# A Nanobody on a Bacterial DUF4242 Domain-Containing Protein

The target was a DUF4242 domain-containing protein from Bacteria.

Target sequence, numbered sequentially: MAQDGLQTFVIERPIPGVGSFPLARKEGISRASNAAIAQMEGKVEWVHSYLTEVGTVCIYRATDEGQIADHAQLAGAPLGPITAVDRVLPD

Starting nanobody, also numbered sequentially and used as the first template: QVQLVESGGGSVQAGGSLRLSCAASGNILSLFLVGWFRQAPGKEREGVAALLTRVGSPYYADSVKGRFTVSLDNAKNTVYLQMNSLKPEDTALYYCAAMEPVPGFDWEDEEYYDYWGQGTQVTVSA

The predicted pose of the binder on its target:
Amino acid sequence: MAQDGLQTFVIERPIPGVGSFPLARKEGISRASNAAIAQMEGKVEWVHSYLTEVGTVCIYRATDEGQIADHAQLAGAPLGPITAVDRVLPD
Amino acid sequence: QVQLVESGGGSVQAGGSLRLSCAASGNILSLFLVGWFRQAPGKEREGVAALLTRVGSPYYADSVKGRFTVSLDNAKNTVYLQMNSLKPEDTALYYCAAMEPVPGFDWEDEEYYDYWGQGTQVTVSA
């Protein structure tokens, strides 16, 4: 159980070619996402994202899965599978 | 199909103010980004300001930061550009443009914008 009421989620977003986007285009993704998070009253936190040739794999903390969907709507981001994370393998 | 109509242009002396309006024919929140571009005689069209409509987050070109403010009135389906401390260099034809949601964009790059108004003239005299 998370101490701050947030749970970790893995989100896959289908964005063909995102790993090869120009820097300015990647920055647009980040700015839109961060602006959406700022409106969500701490219910969503970005941890980090991996960019591939087929999309992003994003790690977020959120109060529930519904907040991940709301974030995607506000940020204009595509949304694929959302997987809740129970544990992390130890070092 | 979205139509954008600019208004509020005119002539003003340096140091004055004008407010431009961009009225959308559709729900402006369904558009992702609404931007203002300008083109002075003999120059390329350039980005001035833009607003992420759903979250109210603005972008500004360095040349207008602190003088121009972009805002949204949802009830009127309209984006505004408040232009203060105008300079002769601000003289241009001002266009409103909008883009639908897309993963990744450069707000200053006109190629990302799907819809364009016909422009409103702003003239700033010394």

No assay stands behind what follows: the structures and the binding outcomes alike were computed by a prediction model.

## The CDR3 loop: Phe105, Pro101 and Pro103

The first variant carried F105M, in CDR3, and was predicted to be less potent at binding the target than the template. In the template, the aromatic ring of Phe105 packed against the target's Gly28. Met105 could not be placed with confidence in the model, so that contact could no longer be relied on. A flexible, non-aromatic chain was perhaps a poorer match for this surface than a flat ring. The template was kept.

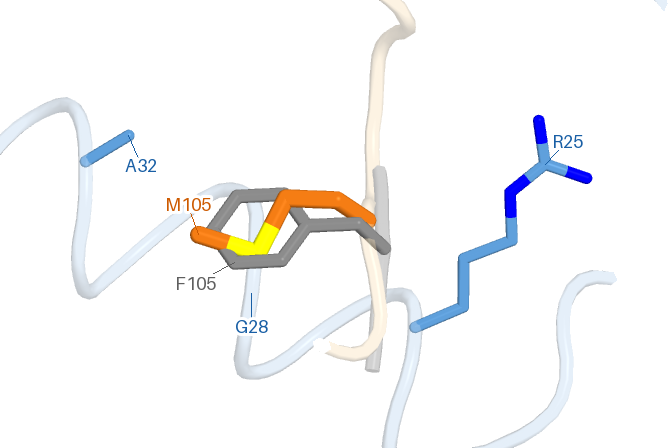
Close-up of F105M, with the old side chain in gray, the new one in orange and target residues Arg25, Gly28 and Ala32 in blue. Dashes in these pictures mark polar contacts in a single prediction; the description keeps to bonds found in a majority of the models.

When P101A was introduced into the template, binding to the target was predicted to improve. This CDR3 residue sat at the margin of the interface, and both the original proline and the new alanine only grazed the target's Gly76. Elsewhere, the backbone of binder Gly104 lost a hydrogen bond to the target's Arg25, which would not by itself suggest a gain. The contacts therefore did not explain the improvement. The P101A variant became the new template.

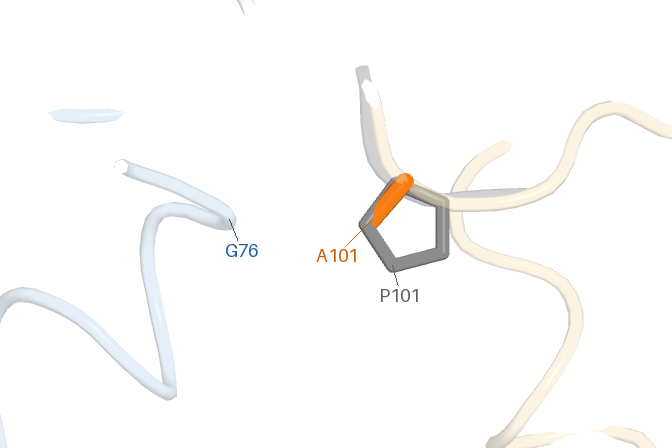
Close-up of P101A beside target residue Gly76.

The P103F variant probably bound the target far worse than the template, according to the prediction. Pro103, also in CDR3, packed on the target's Ile15 and Pro78, while its backbone hydrogen-bonded to the target's Arg25. Phe103 still packed on Ile15 and Pro78, but its own backbone bond was gone. The backbone of neighboring Gly104 formed one to Arg25 instead, and the backbone of binder Pro58 lost its bond to the target's Arg31. Since the packing partners were unchanged, the likelier problem was the size of the phenylalanine ring at a site that had held a compact proline. The template stayed as it was.

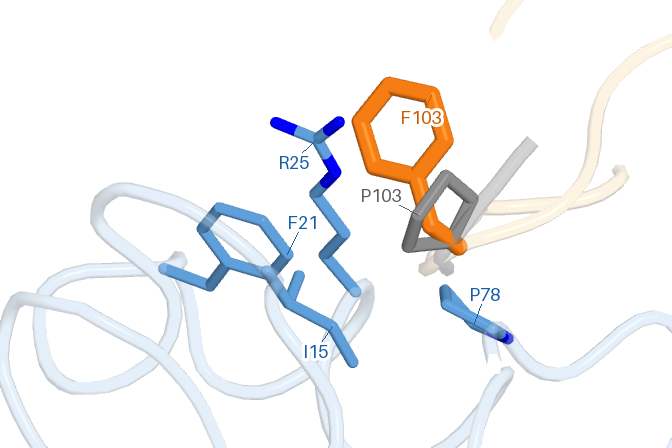
Close-up of P103F with target residues Ile15, Phe21, Arg25 and Pro78.

## CDR1 and the start of CDR2: residues 32, 56 and 52

Carrying F32L/G56D, the binder was predicted to be a stronger one than the template. In CDR1, Phe32 had packed on the target's Ala75 and Gly76, whereas Leu32 made only light contact with the same two residues. In CDR2, both Gly56 and its replacement Asp56 lay at the edge of the target's Gln39. Less contact at position 32 with a better predicted outcome suggested that the large ring had not been essential there. Because the two mutations arrived together, however, the gain could not be assigned to either one. The double variant became the new template.

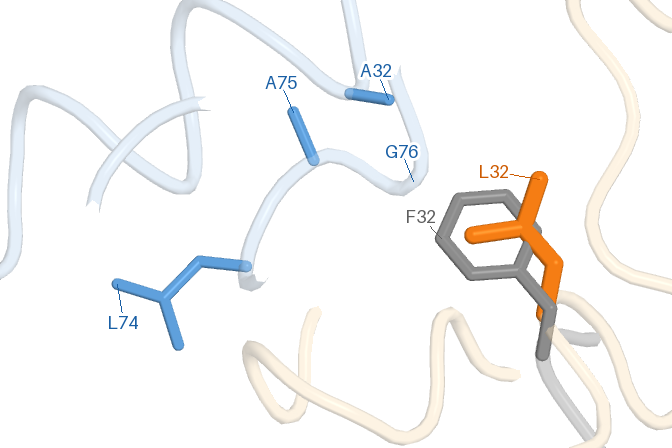
Close-up of F32L with target residues Ala32, Leu74, Ala75 and Gly76.

For L52Y, the prediction was a large loss of affinity for the target. Leu52, in CDR2, placed a medium-sized hydrophobic side chain against the target's Ala32. Tyr52 had no reliably modeled position, so nothing certain replaced that contact. A plausible reason was bulk: tyrosine is larger than leucine and may not have fitted the same space. The mutation was not carried forward.

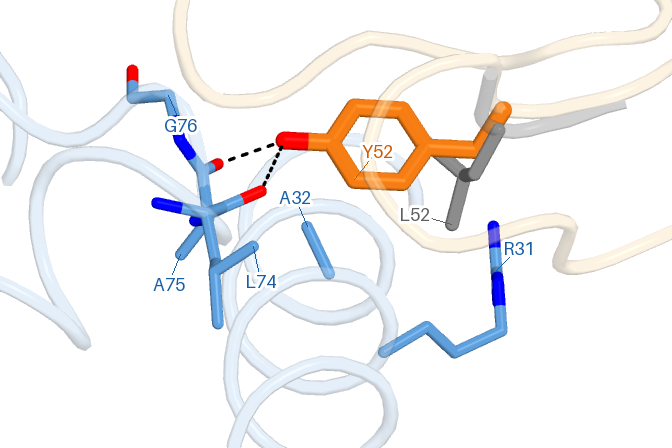
Close-up of L52Y with target residues Arg31, Ala32, Leu74, Ala75 and Gly76.

## The CDR3 loop near Arg25: Asp106 and Gly104

D106T was predicted to render the binder far less potent at binding the target than the template. Asp106, in CDR3, packed on the target's Ala24. Thr106 lost that contact and lightly touched the target's Arg25 instead. The change reached beyond the mutated residue, as binder Phe105 no longer packed on the target's Gly28, nor binder Tyr112 on Arg25. Threonine is neutral, so the loss of a negative charge close to the positively charged Arg25 may have contributed. The template remained in place.

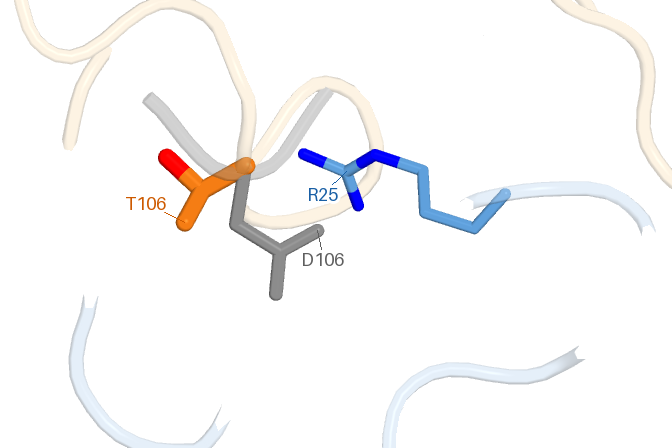
Close-up of D106T near target residue Arg25, with the old binder laid onto the new pose.

With G104A introduced into the template, binding to the target was predicted to be greatly weakened. Gly104 had lightly touched the target's Arg25 and Ile29. Ala104 packed on the target's Phe21 and Ile29, and its backbone hydrogen-bonded to Arg25. Binder Tyr112 also gained a hydrogen bond to Arg25, while the backbone of Pro103 lost its own. More contact thus accompanied a much poorer prediction. Glycine has no side chain, and even a single methyl group may have been too much at this position. The template was retained.

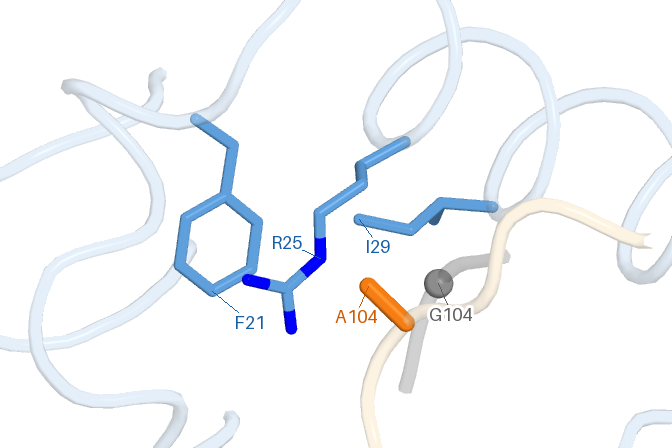
Close-up of G104A with target residues Phe21, Arg25 and Ile29.

## CDR2 against Arg31 and Ala32: Tyr59 and Leu52

The Y59F variant, by prediction, probably bound the target better than the template. Tyr59, in CDR2, packed on the target's Arg31, and Phe59 did the same. The two side chains differ only by a hydroxyl group, and no hydrogen bond from that group to the target had been seen in the model. Removing a polar group without a clear partner may have favored binding, while the aromatic ring against Arg31 was preserved. Phe59 was carried forward in the new template.

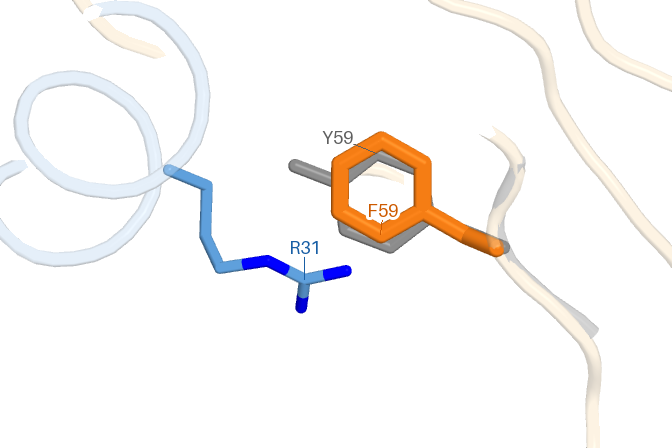
Close-up of Y59F against target residue Arg31.

Carrying L52F, the binder was predicted to be a far weaker one than the template. Leu52 now packed on both Arg31 and Ala32 of the target, and Phe52 kept both contacts. Around it, the backbones of binder Arg54 and Asp56 gained hydrogen bonds to the target's Gln39, and that of Gly104 gained one to Arg25, while the backbone of Val55 lost its bond to Gln39. The contact changes alone did not account for so large a drop. As with tyrosine at this position, the greater size of the aromatic side chain was a reasonable suspect. Leu52 was kept.

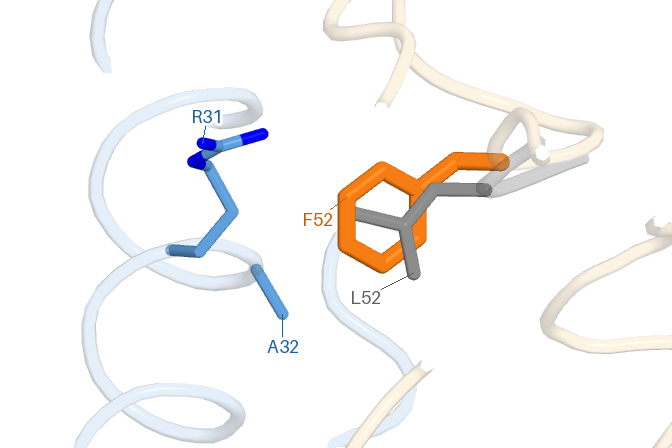
Close-up of L52F with target residues Arg31 and Ala32.

For F59W, the prediction was weaker affinity for the target. Trp59 still packed on the target's Arg31, as Phe59 had. The listed difference lay nearby, where the backbone of binder Val55 lost its hydrogen bond to the target's Gln39. Tryptophan is larger than phenylalanine, and its extra bulk may have disturbed this part of CDR2. The template kept Phe59.

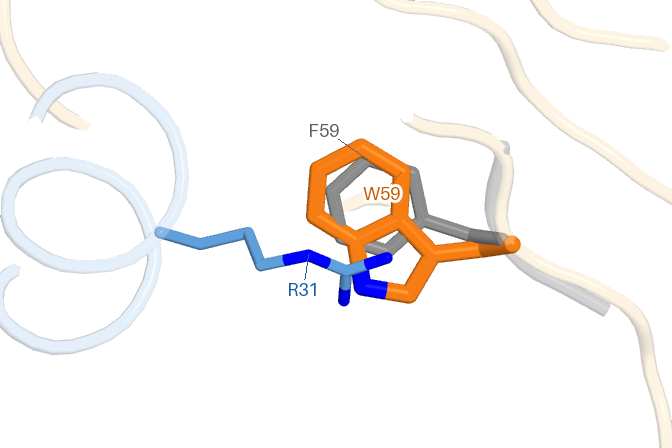
Close-up of F59W against target residue Arg31.

## The CDR3 loop revisited: residues 105, 103 and 104

F105L was predicted to render the binder far less potent than the template. Leu105 still packed on the target's Gly28, so the direct contact survived. Elsewhere in CDR3, though, Pro103 no longer packed on the target's Pro78, nor Asp106 on the target's Ala24. Leucine is hydrophobic but lacks a ring, which suggested that aromatic character mattered here beyond simple greasiness. Phe105 was retained.

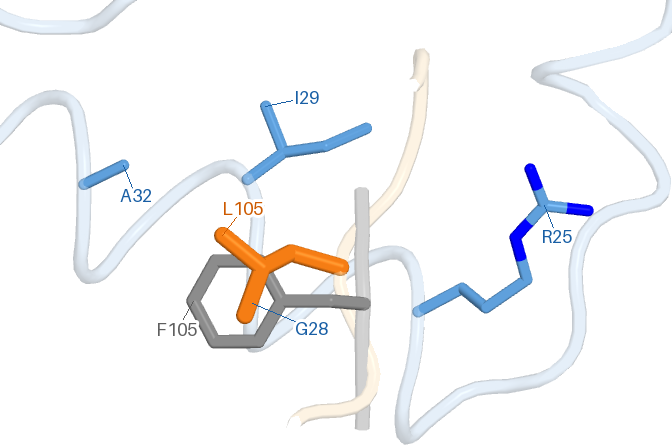
Close-up of F105L with target residues Arg25, Gly28, Ile29 and Ala32.

When L32F/P103F was introduced into the template, binding to the target was predicted to weaken. L32F restored the starting residue in CDR1, and Phe32 again packed on the target's Ala75 and Gly76. Phe103 packed on Ile15, Ile29, Ala77 and Pro78 of the target and kept its backbone hydrogen bond to Arg25, where the backbone of Gly104 gained another. Binder Arg54 no longer packed on the target's Leu74. The pair could not be separated, but P103F alone had also been unfavorable in an earlier template, which again pointed to excess size at position 103. Neither mutation was adopted.

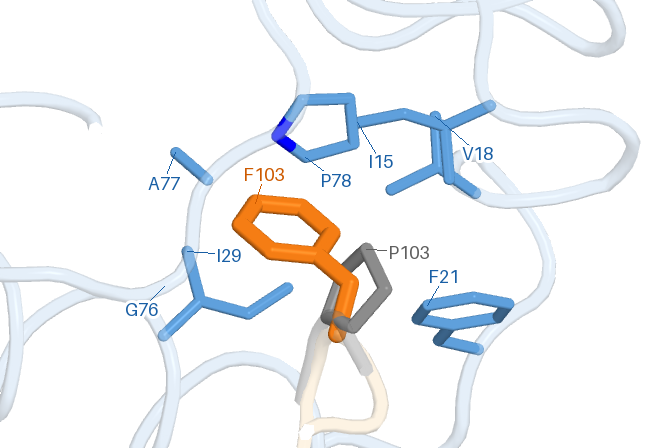
Close-up of P103F with target residues Ile15, Val18, Phe21, Ile29, Gly76, Ala77 and Pro78.

The G104W variant was predicted to bind the target far worse than the template. Trp104 packed on the target's Ile15, Pro16 and Phe21, and its backbone hydrogen-bonded to Arg25, to which binder Tyr112 also gained a hydrogen bond. In exchange, the backbone of Pro103 lost its bond to Arg25, and Asp106 lost its packing on Ala24. A very large side chain in place of none probably displaced the neighboring residues. Gly104 stayed in the template.

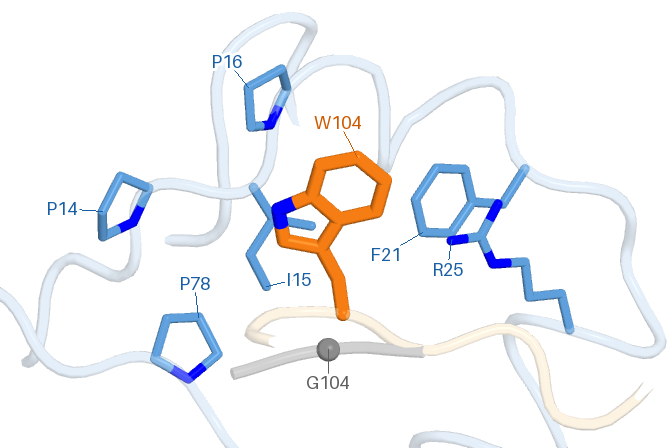
Close-up of G104W with target residues Pro14, Ile15, Pro16, Phe21, Arg25 and Pro78, and the old binder laid onto the new pose.

## CDR1, CDR2 and CDR3 together: residues 32, 59, 104 and 105

Carrying L32F/F59Y, the binder was predicted to be a weaker one than the template. Both mutations restored starting residues. Phe32 recovered its packing on the target's Ala75 and Gly76, and Tyr59 packed on Arg31 just as Phe59 had. The fuller contact at position 32 brought no predicted benefit, and the returning hydroxyl at position 59 may have carried a cost, though the pair left their shares unresolved. The template was unchanged.

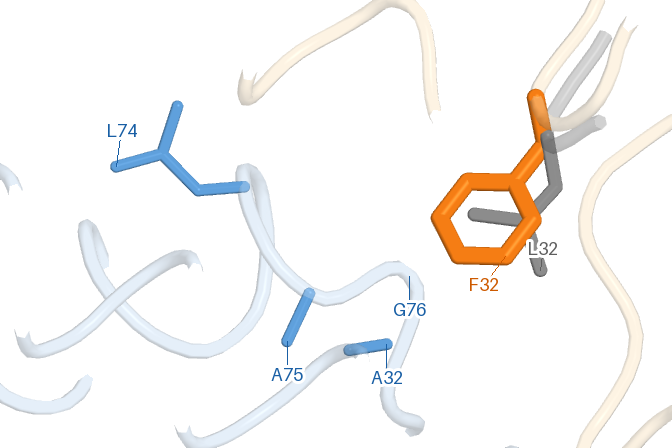
Close-up of L32F with target residues Ala32, Leu74, Ala75 and Gly76.

For L32I/G104N, the prediction was a large loss of affinity for the target. Ile32 lightly touched the target's Gln73 and Gly76, while Asn104 packed on Ile15. The whole pose shifted. The side chain of binder Arg54 lost its hydrogen bond to the backbone of the target's Gln73, and Val55 lost both its packing on Gln39 and its backbone bond to it. New contacts appeared, including binder Ser57 on Ala32 and Phe59 on Gly28, evidently without compensating. Adding a side chain at position 104 was a likely contributor, although L32I could not be excluded. The template was kept.

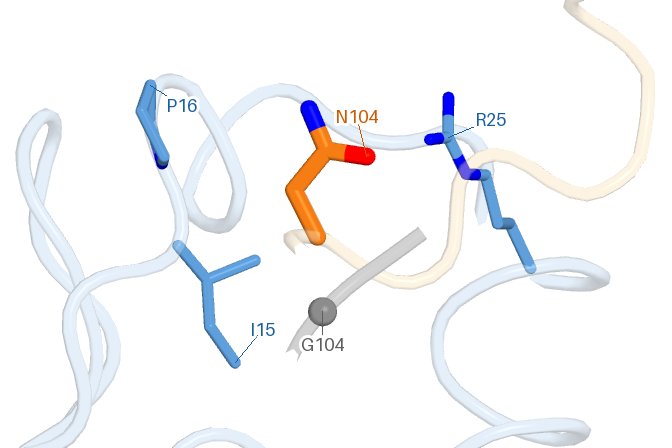
Close-up of G104N with target residues Ile15, Pro16 and Arg25, and the old binder laid onto the new pose.

F105S was predicted to render the binder far less potent than the template. Phe105 had packed on the target's Gly28, whereas Ser105 had no dependable position in the model. Serine is small and polar, so it could supply neither the ring nor the hydrophobic surface of phenylalanine. Phe105 remained.

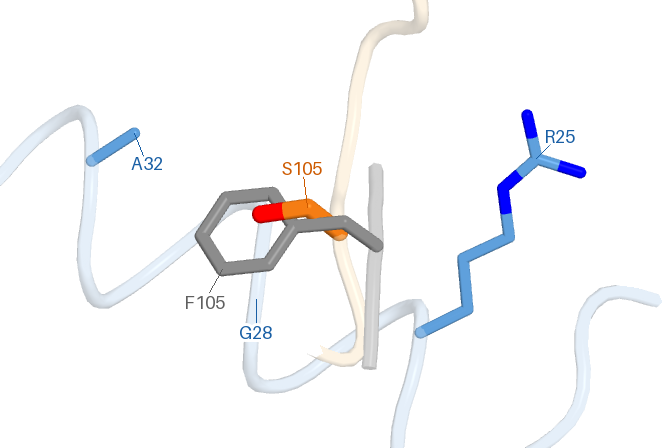
Close-up of F105S with target residues Arg25, Gly28 and Ala32.

## The complete interface

The best design overall was the template that carried P101A, F32L, G56D and Y59F, and it was predicted to bind far better than the starting nanobody.

Final sequence: QVQLVESGGGSVQAGGSLRLSCAASGNILSLLLVGWFRQAPGKEREGVAALLTRVDSPFYADSVKGRFTVSLDNAKNTVYLQMNSLKPEDTALYYCAAMEAVPGFDWEDEEYYDYWGQGTQVTVSA

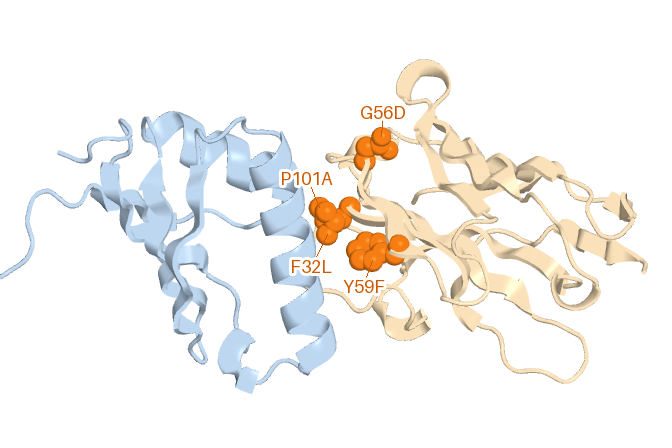
The whole final complex, with the target in pale blue, the binder in pale orange and the side chains that differ from the start shown as orange spheres.

The predictions favored a binder that met this target with closely fitted side chains rather than the largest possible ones. In CDR3, they favored an aromatic phenylalanine at position 105 against the target's Gly28, since methionine, leucine and serine all fared worse. They favored a compact proline at 103 beside Ile15 and Pro78, and glycine at 104, where every added side chain coincided with a large predicted loss, though asparagine was tried only alongside L32I. Asp106 near Ala24 and Arg25 also appeared valuable, on the evidence of one replacement.

In CDR2, the predictions favored leucine at 52 against Arg31 and Ala32, with larger aromatic residues best avoided. At 59 they favored phenylalanine on Arg31, over tryptophan and probably over tyrosine. Arg54 and Val55, which engaged Gln73, Leu74, Gln39 and the nearby alanines, were never varied, so their importance was inferred from contacts alone. Leucine at 32 and aspartate at 56 belonged to the best design, but their separate contributions remained open, and the benefit of alanine at 101 had no clear structural explanation.